Scientist: What is the starting design, and how does it sit? The target is a YbaB/EbfC DNA-binding family protein from Actinomycetes, and the binder is a nanobody, each numbered sequentially along its chain.

Target: MQTLLDRYEQATQRLPIAVTSPGGWVTVRRSETGEVSVTLRRHTLARITERELAAELRHALNDAYRTYRDECRKLRRAIFGPDYDEIHTRSGEWAPDISR

Starting design: QVQLVESGGGLVRPGGSLRLSCAASGSDVIFDLMGWYRQAPGKQRELVARITSDGIPGYADSVKGRFTISRDNAKNAVYLQMNSLKPEDTAVYYCNALLDDPDDDEYWGQGTQVTVSS

Folding the sequences together gives this model.
């Protein structure tokens, strides 16, 4: 169990992602060290309005979060198996049995 | 003179798959962005997916998880793998490419029809 939790934590901590906004103006990256960067396509500030940039940024950040979340769910399923997709404690009696 | 040529459209049943291709001719310049738009009858043209020159994709919410964009810089080409197709995906699909220059030159293909129907 501790070894499986360590594998999961290690895998999620090192999980890289990269997404670009629908218009391609904003790219969000997460590195293998967990560093997050946001870059703009060249000439973005000369080509689109502040409102358009804000929308592109919101979409890219939301998409990066959803992508990270979904990849973490895949890792959880791969490491713990499908029966542990939902981690929960039965009411007041015991914690989920993840020692196996 | 740059020309974008699409291929791979057609008729397919719901749940089916198609792969669209688009190749640029008339230039060996690597485009900064390549991608796909689509337009259904009576609707505005909408972005489907784009991919940067270093392979970072972006998708419209309506296709995320079902469509995959990729590119081959050596062939100056972009591809759209469309899986789990729905009748709502019926549209003319247009290839689009942008240069990274001060004028932000933009190129469009002629379109390829995708029809998803029983």
């Amino acid at each position: 169990m501790q070894t499986l939790l360590d594998r999961y934590e290690q895998a999620t901590q090192r999980l890289p992602i990269a997404v670009t906004s629908p218009g391609g103006w904003v790219t969000v990256r997460r590195s293998e060290t967990g560093e997050v960067s946001v870059t703009l396509r060249r000439h973005t500030l000369a080509r689109i309005t502040e409102r358009e940039l804000a929308a592109e940024l919101r979409h890219a950040l939301n998409d990066a979060y959803r992508t990270y979340r979904d990849e973490c769910r895949k890792l959880r399923r791969a490491i713990f198996g499908p029966d542990y997709d939902e981690i929960h404690t039965r009411s007041g009696e015991w914690a989920p049995d993840i020692s196996r | 003179q740059v020309q974008l040529v699409e291929s791979g459209g057609g008729l397919v049943r719901p749940g089916g798959s198609l792969r669209l291709s688009c190749a640029a001719s008339g230039s060996d310049v690597i485009f900064d962005l390549m991608g796909w738009y689509r337009q259904a009858p009576g609707k505005q043209r909408e972005l489907v997916a784009r991919i940067t020159s270093d392979g970072i994709p972006g998708y419209a919410d309506s296709v995320k998880g079902r469509f995959t964009i990729s590119r081959d810089n050596a062939k100056n080409a972009v591809y759209l793998q469309m899986n789990s197709l729905k009748p709502e995906d019926t549209a003319v699909y247009y290839c689009n490419a942008l240069l990274d220059d001060p004028d932000d030159d933009e190129y469009w293909g002629q379109g390829t029809q995708v029809t998803v129907s029983s």

Colleague: Every structure and binding effect here is a computed prediction, not a measurement. The nanobody's CDR2 lies along the target's A18–T20 strand and the following S21–W25 loop. Acidic residues in CDR1 and CDR3 meet the target's R41, R42 and R47. In the framework, L47 rests on the target's P22, while D61 and K64 pair with R66 and D63 on a target helix.

Scientist: What does D101Y, in CDR3, do?

Colleague: It scores below the starting design. The binder's D101 only grazes the target's H43 and R47, yet with tyrosine the complex cannot be placed reliably. Such faint contacts don't explain that, so the start remains the parent sequence.

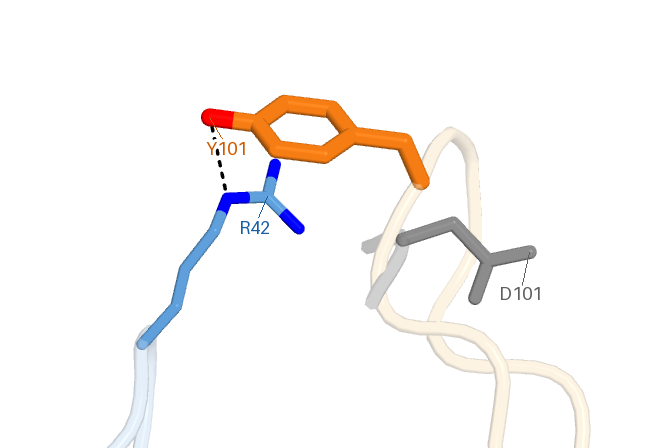
D101Y near the target's R42, with the old side chain gray, the new one orange and target residues blue. Dashes in these pictures mark polar contacts in a single prediction; the text follows the consensus of the predictions, so the two can differ.

Scientist: And D103A, in the same loop?

Colleague: Computed binding goes up, and this variant becomes the parent sequence. D103 only brushes the target's R47, and alanine makes no lasting contact. The neighbors shift: the binder's D100 trades its salt bridge with R42 for one with R41, and D104 loses its bridge to R47. Removing one charge from a crowded acidic loop may let it settle differently.

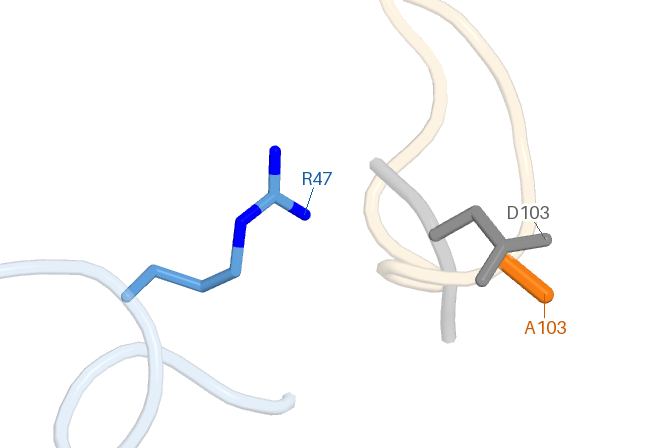
D103A beside the target's R47.

Scientist: What about Y59E in CDR2 together with D101E?

Colleague: The pair is predicted to weaken binding and is dropped. Binder position 59 skims the target's P22 either way. The longer E101 gains a salt bridge to R42 and a hydrogen bond to H43, and the binder's D104 regains R47. Those additions don't account for the decline.

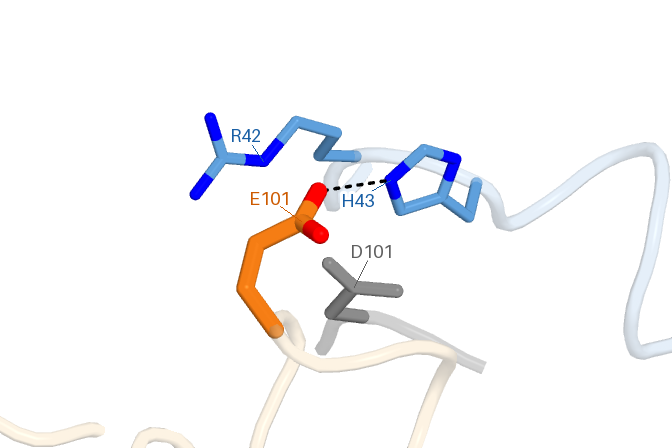
D101E with the target's R42 and H43.

Scientist: How does D32G in CDR1 fare with P57R in CDR2?

Colleague: It scores far below the parent sequence, with no dependable binding arrangement. In the parent, D32 forms a salt bridge with the target's R41, and P57 makes a backbone-to-backbone hydrogen bond with T20. Glycine removes the charge, and arginine gives up the rigid ring that may position that backbone. Either could matter.

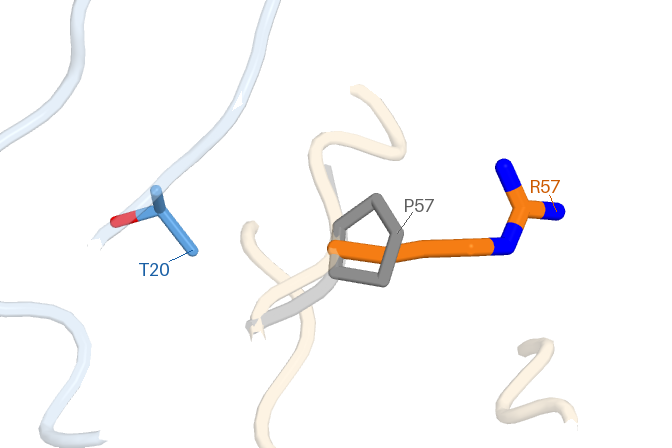
P57R next to the target's T20.

Scientist: And R50N with P57Y, both in CDR2?

Colleague: Computed binding drops sharply. The binder's R50 lies against the target's G23 and hydrogen-bonds to its backbone, which asparagine may be too short to reach. The proline facing T20 is lost too, and the variant's placement becomes uncertain.

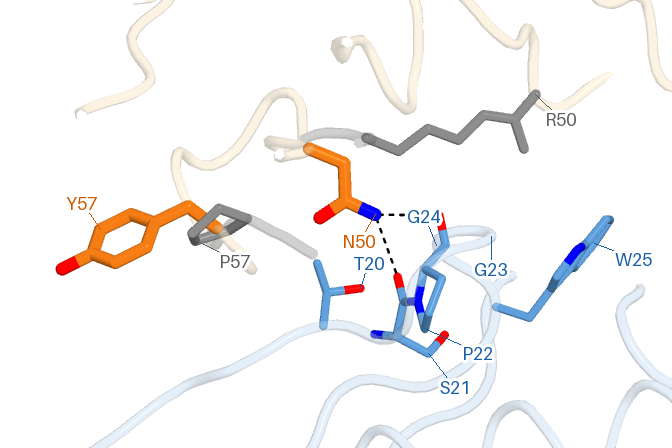
R50N and P57Y beside the target's T20–W25 stretch.

Scientist: What happens with R50D and I56L?

Colleague: They are predicted to weaken binding greatly, leaving no trustworthy complex. Aspartate reverses the charge facing the target's G23. The binder's I56 normally nestles against A18, V19, T20 and T27, and leucine keeps its hydrophobic character with different branching. This pairing cannot show whether leucine is tolerated.

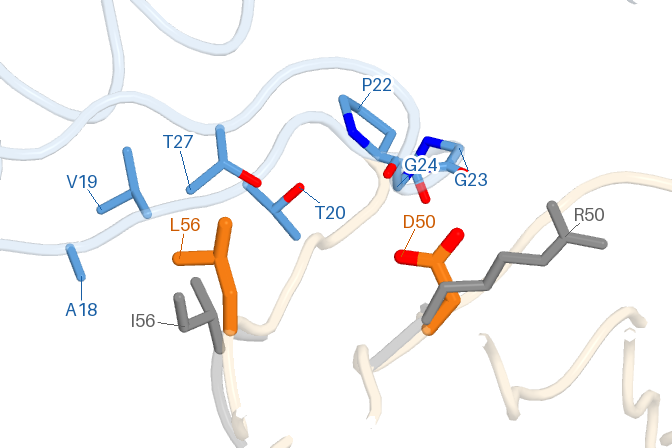
I56L and R50D laid onto the parent's pose, near the target's A18–T20, P22–G24 and T27.

Scientist: What does D101Q do by itself?

Colleague: That variant scores far below the parent sequence. Glutamine grazes the target's H43 and R47 just as aspartate does, and the binder's D104 even recovers its bridge to R47. Losing a negative charge near arginines might cost something here, but the contacts don't explain so large a fall.

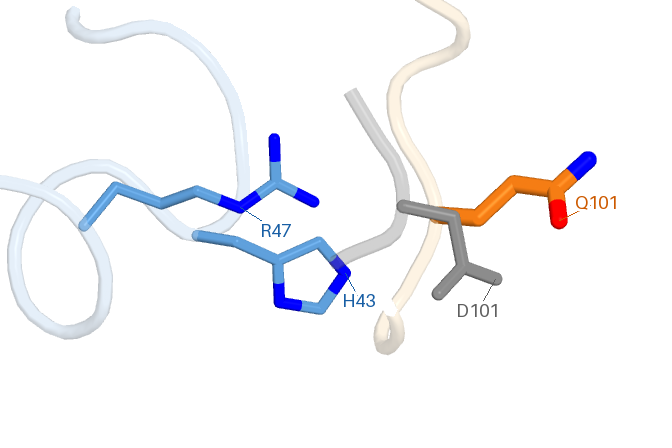
D101Q near the target's H43 and R47.

Scientist: How about D54E and I56K, in CDR2?

Colleague: Computed binding goes down steeply, and the nanobody has no settled position. The parent's D54 forms a salt bridge with the target's R29, and glutamate retains the charge for it. Lysine, however, brings a positive charge to the uncharged patch that I56 covers, close to R29. That looks the likelier problem, though the mutations come together.

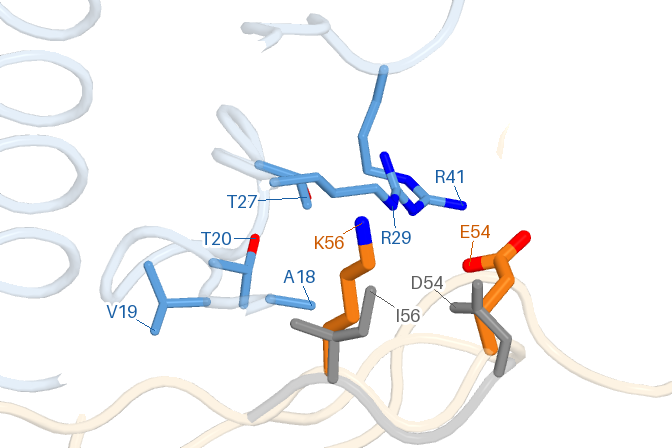
I56K and D54E laid onto the parent's pose, with the target's A18–T20, T27, R29 and R41.

Scientist: And R50W combined with I56D?

Colleague: This one scores far lower than the parent sequence, and its docking is unresolved. Tryptophan replaces the flexible arginine at the target's G23 with a stiff, bulky ring. Aspartate puts a charge where isoleucine covers the A18–T20 strand. Both contacts are plausibly disrupted.

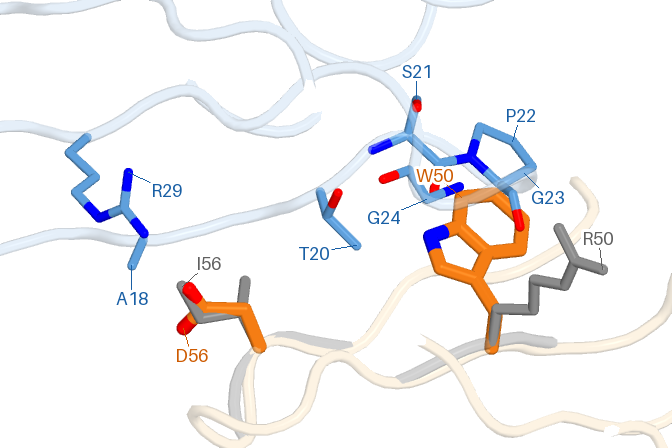
R50W and I56D laid onto the parent's pose, by the target's A18, T20–G24 and R29.

Scientist: What about R50D alone?

Colleague: It is predicted to weaken binding severely, again without a reliable placement. So this mutation needs no help from I56L to do the damage. Arginine can donate hydrogen bonds to backbone oxygens in the target's loop around G23, whereas a short, negative aspartate would likely be repelled by them.

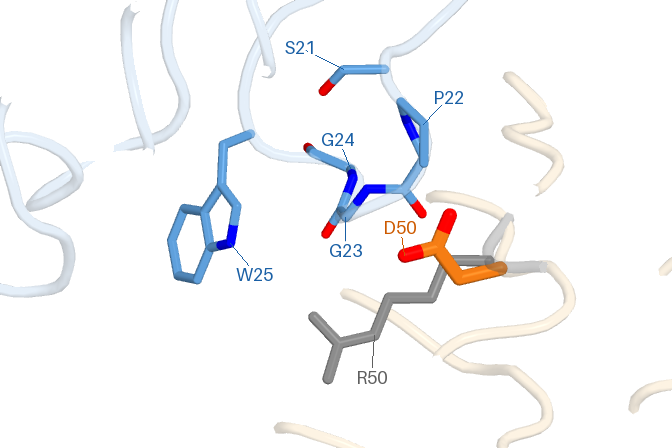
R50D laid onto the parent's pose, facing the target's S21–W25 loop.

Scientist: How do I56N and Y59S compare?

Colleague: They score below the parent sequence, which stays in place. N56 only brushes the target's T20 and R29, giving up isoleucine's close fit, while S59 skims P22 as tyrosine does. Elsewhere, the binder's T52 loses T20, D54 loses its bridge to R29, and D100 sits less snugly on R41. This suggests that I56 helps seat its neighbors, although Y59S may contribute.

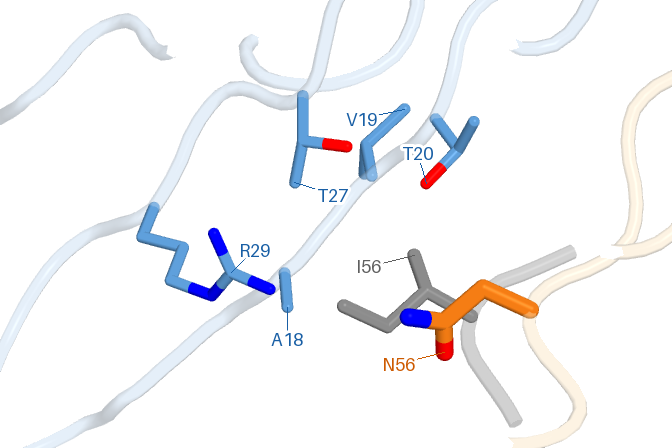
I56N with the target's A18, V19, T20, T27 and R29.

Scientist: What comes of I56Y with P57M?

Colleague: Computed binding falls a long way, and no clear arrangement emerges. Tyrosine may be too large for isoleucine's spot between the target's A18 and T27. Methionine lacks the proline ring that may steady the backbone bond to T20. Their effects can't be separated.

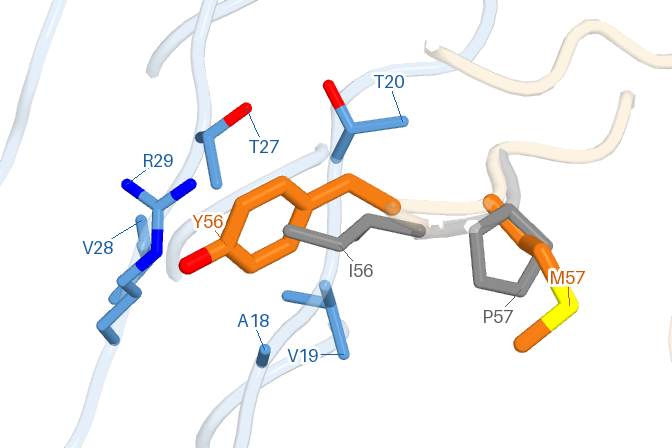
I56Y and P57M laid onto the parent's pose, along the target's A18–T20 and T27–R29.

Scientist: And D54E with G58Y, in CDR2?

Colleague: This variant is predicted to strengthen binding and becomes the parent sequence. E54 keeps the salt bridge to the target's R29. Where glycine hardly reaches T20, S21 and P22, tyrosine lies against them, and aromatic rings fit well on proline. The binder's R50 shifts its hydrogen bond from the backbone of G23 to that of P22. D61 gains a bridge to R66, and D100 gains one to R47 while sitting less closely on R41. The new ring is an appealing explanation, but it isn't tested alone.

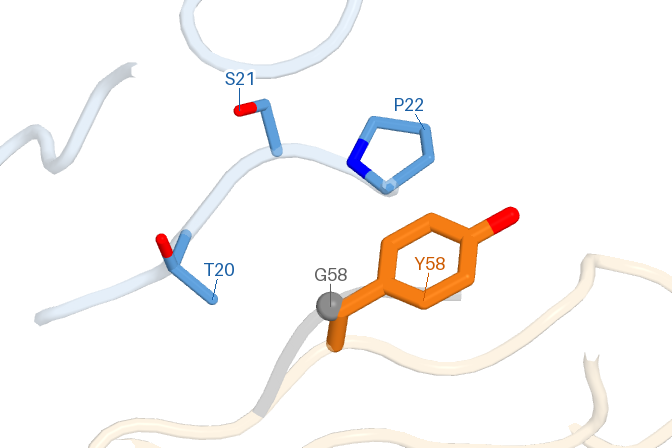
G58Y with the target's T20, S21 and P22.

Scientist: What do L33S in CDR1 and D100S in CDR3 do?

Colleague: Together they score far below the new parent sequence, and the complex is poorly defined. The binder's L33 rests against the target's G24 and R41, and D100 forms salt bridges with R41 and R47. Serine offers neither the nonpolar bulk nor the charge, so R41 presumably loses both kinds of support.

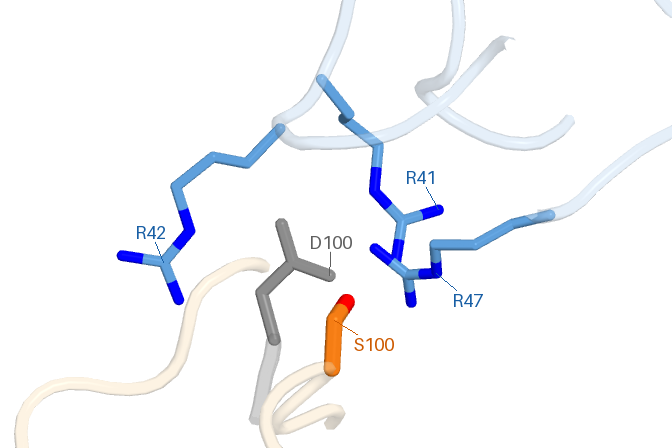
D100S laid onto the parent's pose, near the target's R41, R42 and R47.

Scientist: What about P57T with Y58G?

Colleague: Computed binding goes far down, with no convincing placement. Glycine removes the ring covering the target's T20–P22, and threonine replaces the proline bonded to T20. Earlier parents dock with G58, which casts suspicion on P57T, though it doesn't isolate it.

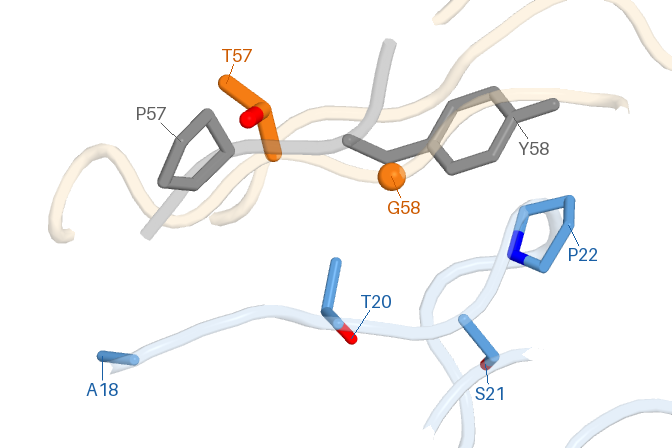
Y58G and P57T beside the target's A18, T20, S21 and P22.

Scientist: And R50A on its own?

Colleague: The prediction is much weaker binding, and the nanobody's position becomes unclear. Alanine cannot make arginine's hydrogen bond to the backbone of the target's P22. It adds neither charge nor bulk, so the loss of arginine itself appears costly.

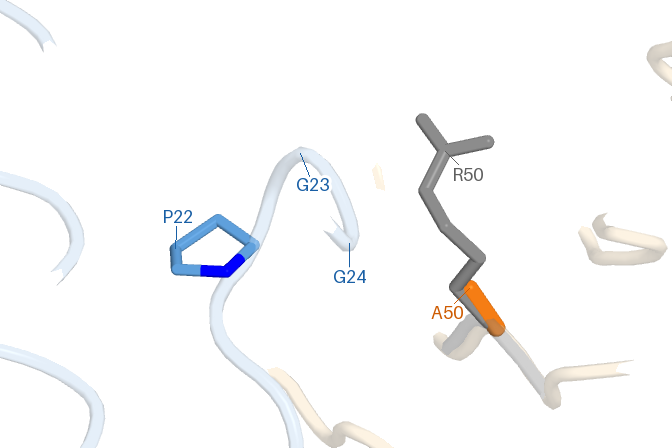
R50A laid onto the parent's pose, by the target's P22, G23 and G24.

Scientist: How does D101Q fare alongside D104I in CDR3?

Colleague: The variant scores above the parent sequence and takes its place. D101 has no stable contact in that parent, and Q101 just brushes the target's R42. I104 exchanges a salt bridge with R47 for close packing against it, and the backbone of the binder's P102 gains a hydrogen bond to R47. Arginine's long stem can suit a hydrophobic neighbor. Since D101Q alone scores far lower in an earlier parent, D104I may drive the gain, but the background differs too.

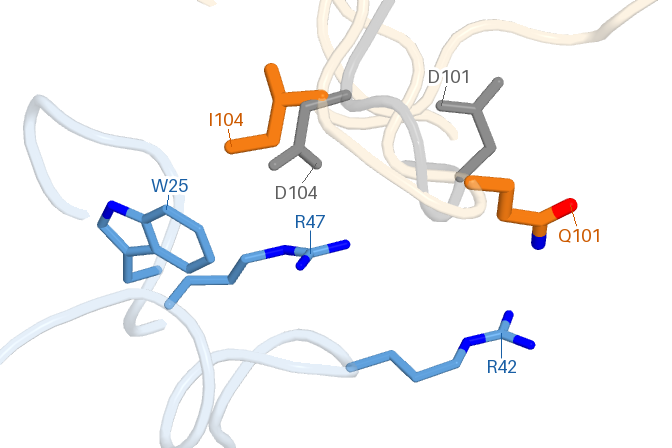
D104I and D101Q with the target's W25, R42 and R47.

Scientist: And L33K with P102A?

Colleague: They are predicted to weaken binding drastically, with no reliable docking, and are not kept. Lysine puts a positive charge where leucine touches the target's G24 and R41. Alanine may loosen the CDR3 backbone that bonds to R47. Either or both could be responsible.

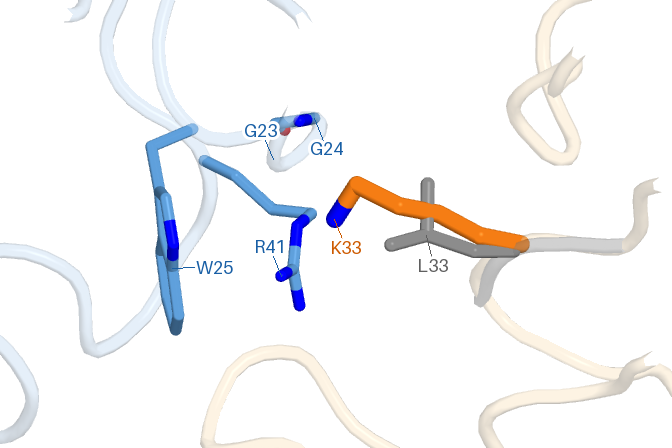
L33K laid onto the parent's pose, near the target's G23, G24, W25 and R41.

Scientist: Which design comes out best overall?

Colleague: The one carrying D54E, G58Y, D101Q, D103A and D104I. It scores far above the start, with moderate confidence in its predicted interface.

Final design: QVQLVESGGGLVRPGGSLRLSCAASGSDVIFDLMGWYRQAPGKQRELVARITSEGIPYYADSVKGRFTISRDNAKNAVYLQMNSLKPEDTAVYYCNALLDQPAIDEYWGQGTQVTVSS

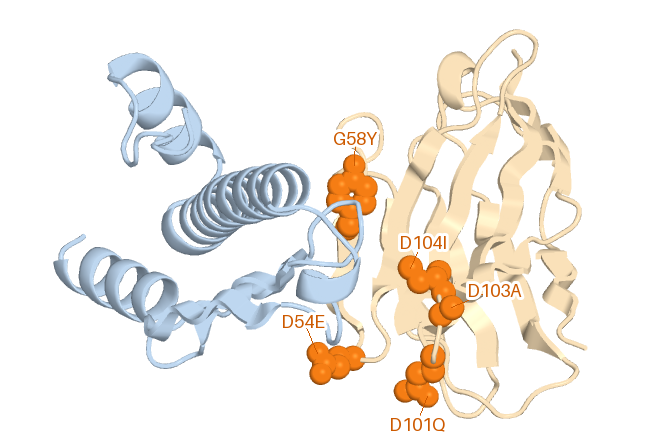
The final complex, with the target pale blue, the binder pale orange and side chains that differ from the start as orange spheres.

Scientist: So what does this target want from a binder?

Colleague: The predictions favor close coverage of its A18–T20 strand and the adjoining loop. On the binder, that means arginine at 50 to reach the loop's backbone, a compact hydrophobic isoleucine at 56, proline at 57 bonding backbone to backbone with T20, and an aromatic ring at 58 over T20–P22 and against the target's H59. The binder's T52 and L47 flank these, while D61 and K64 pair with the target's R66 and D63.

Around the target's R41 and R47, they favor mixing charge with nonpolar contact: leucine at binder position 33, aspartate at 100, proline at 102 and isoleucine at 104. A uniformly acidic CDR3 seems unnecessary, and extra salt bridges don't guarantee better computed binding.

The clearest thing to avoid is replacing R50. The predictions also disfavor polar or bulky residues at 56 and the loss of P57 or L33, though that evidence comes from paired mutations. Position 101 needs care, since changing it alone lowers computed binding despite its faint contacts.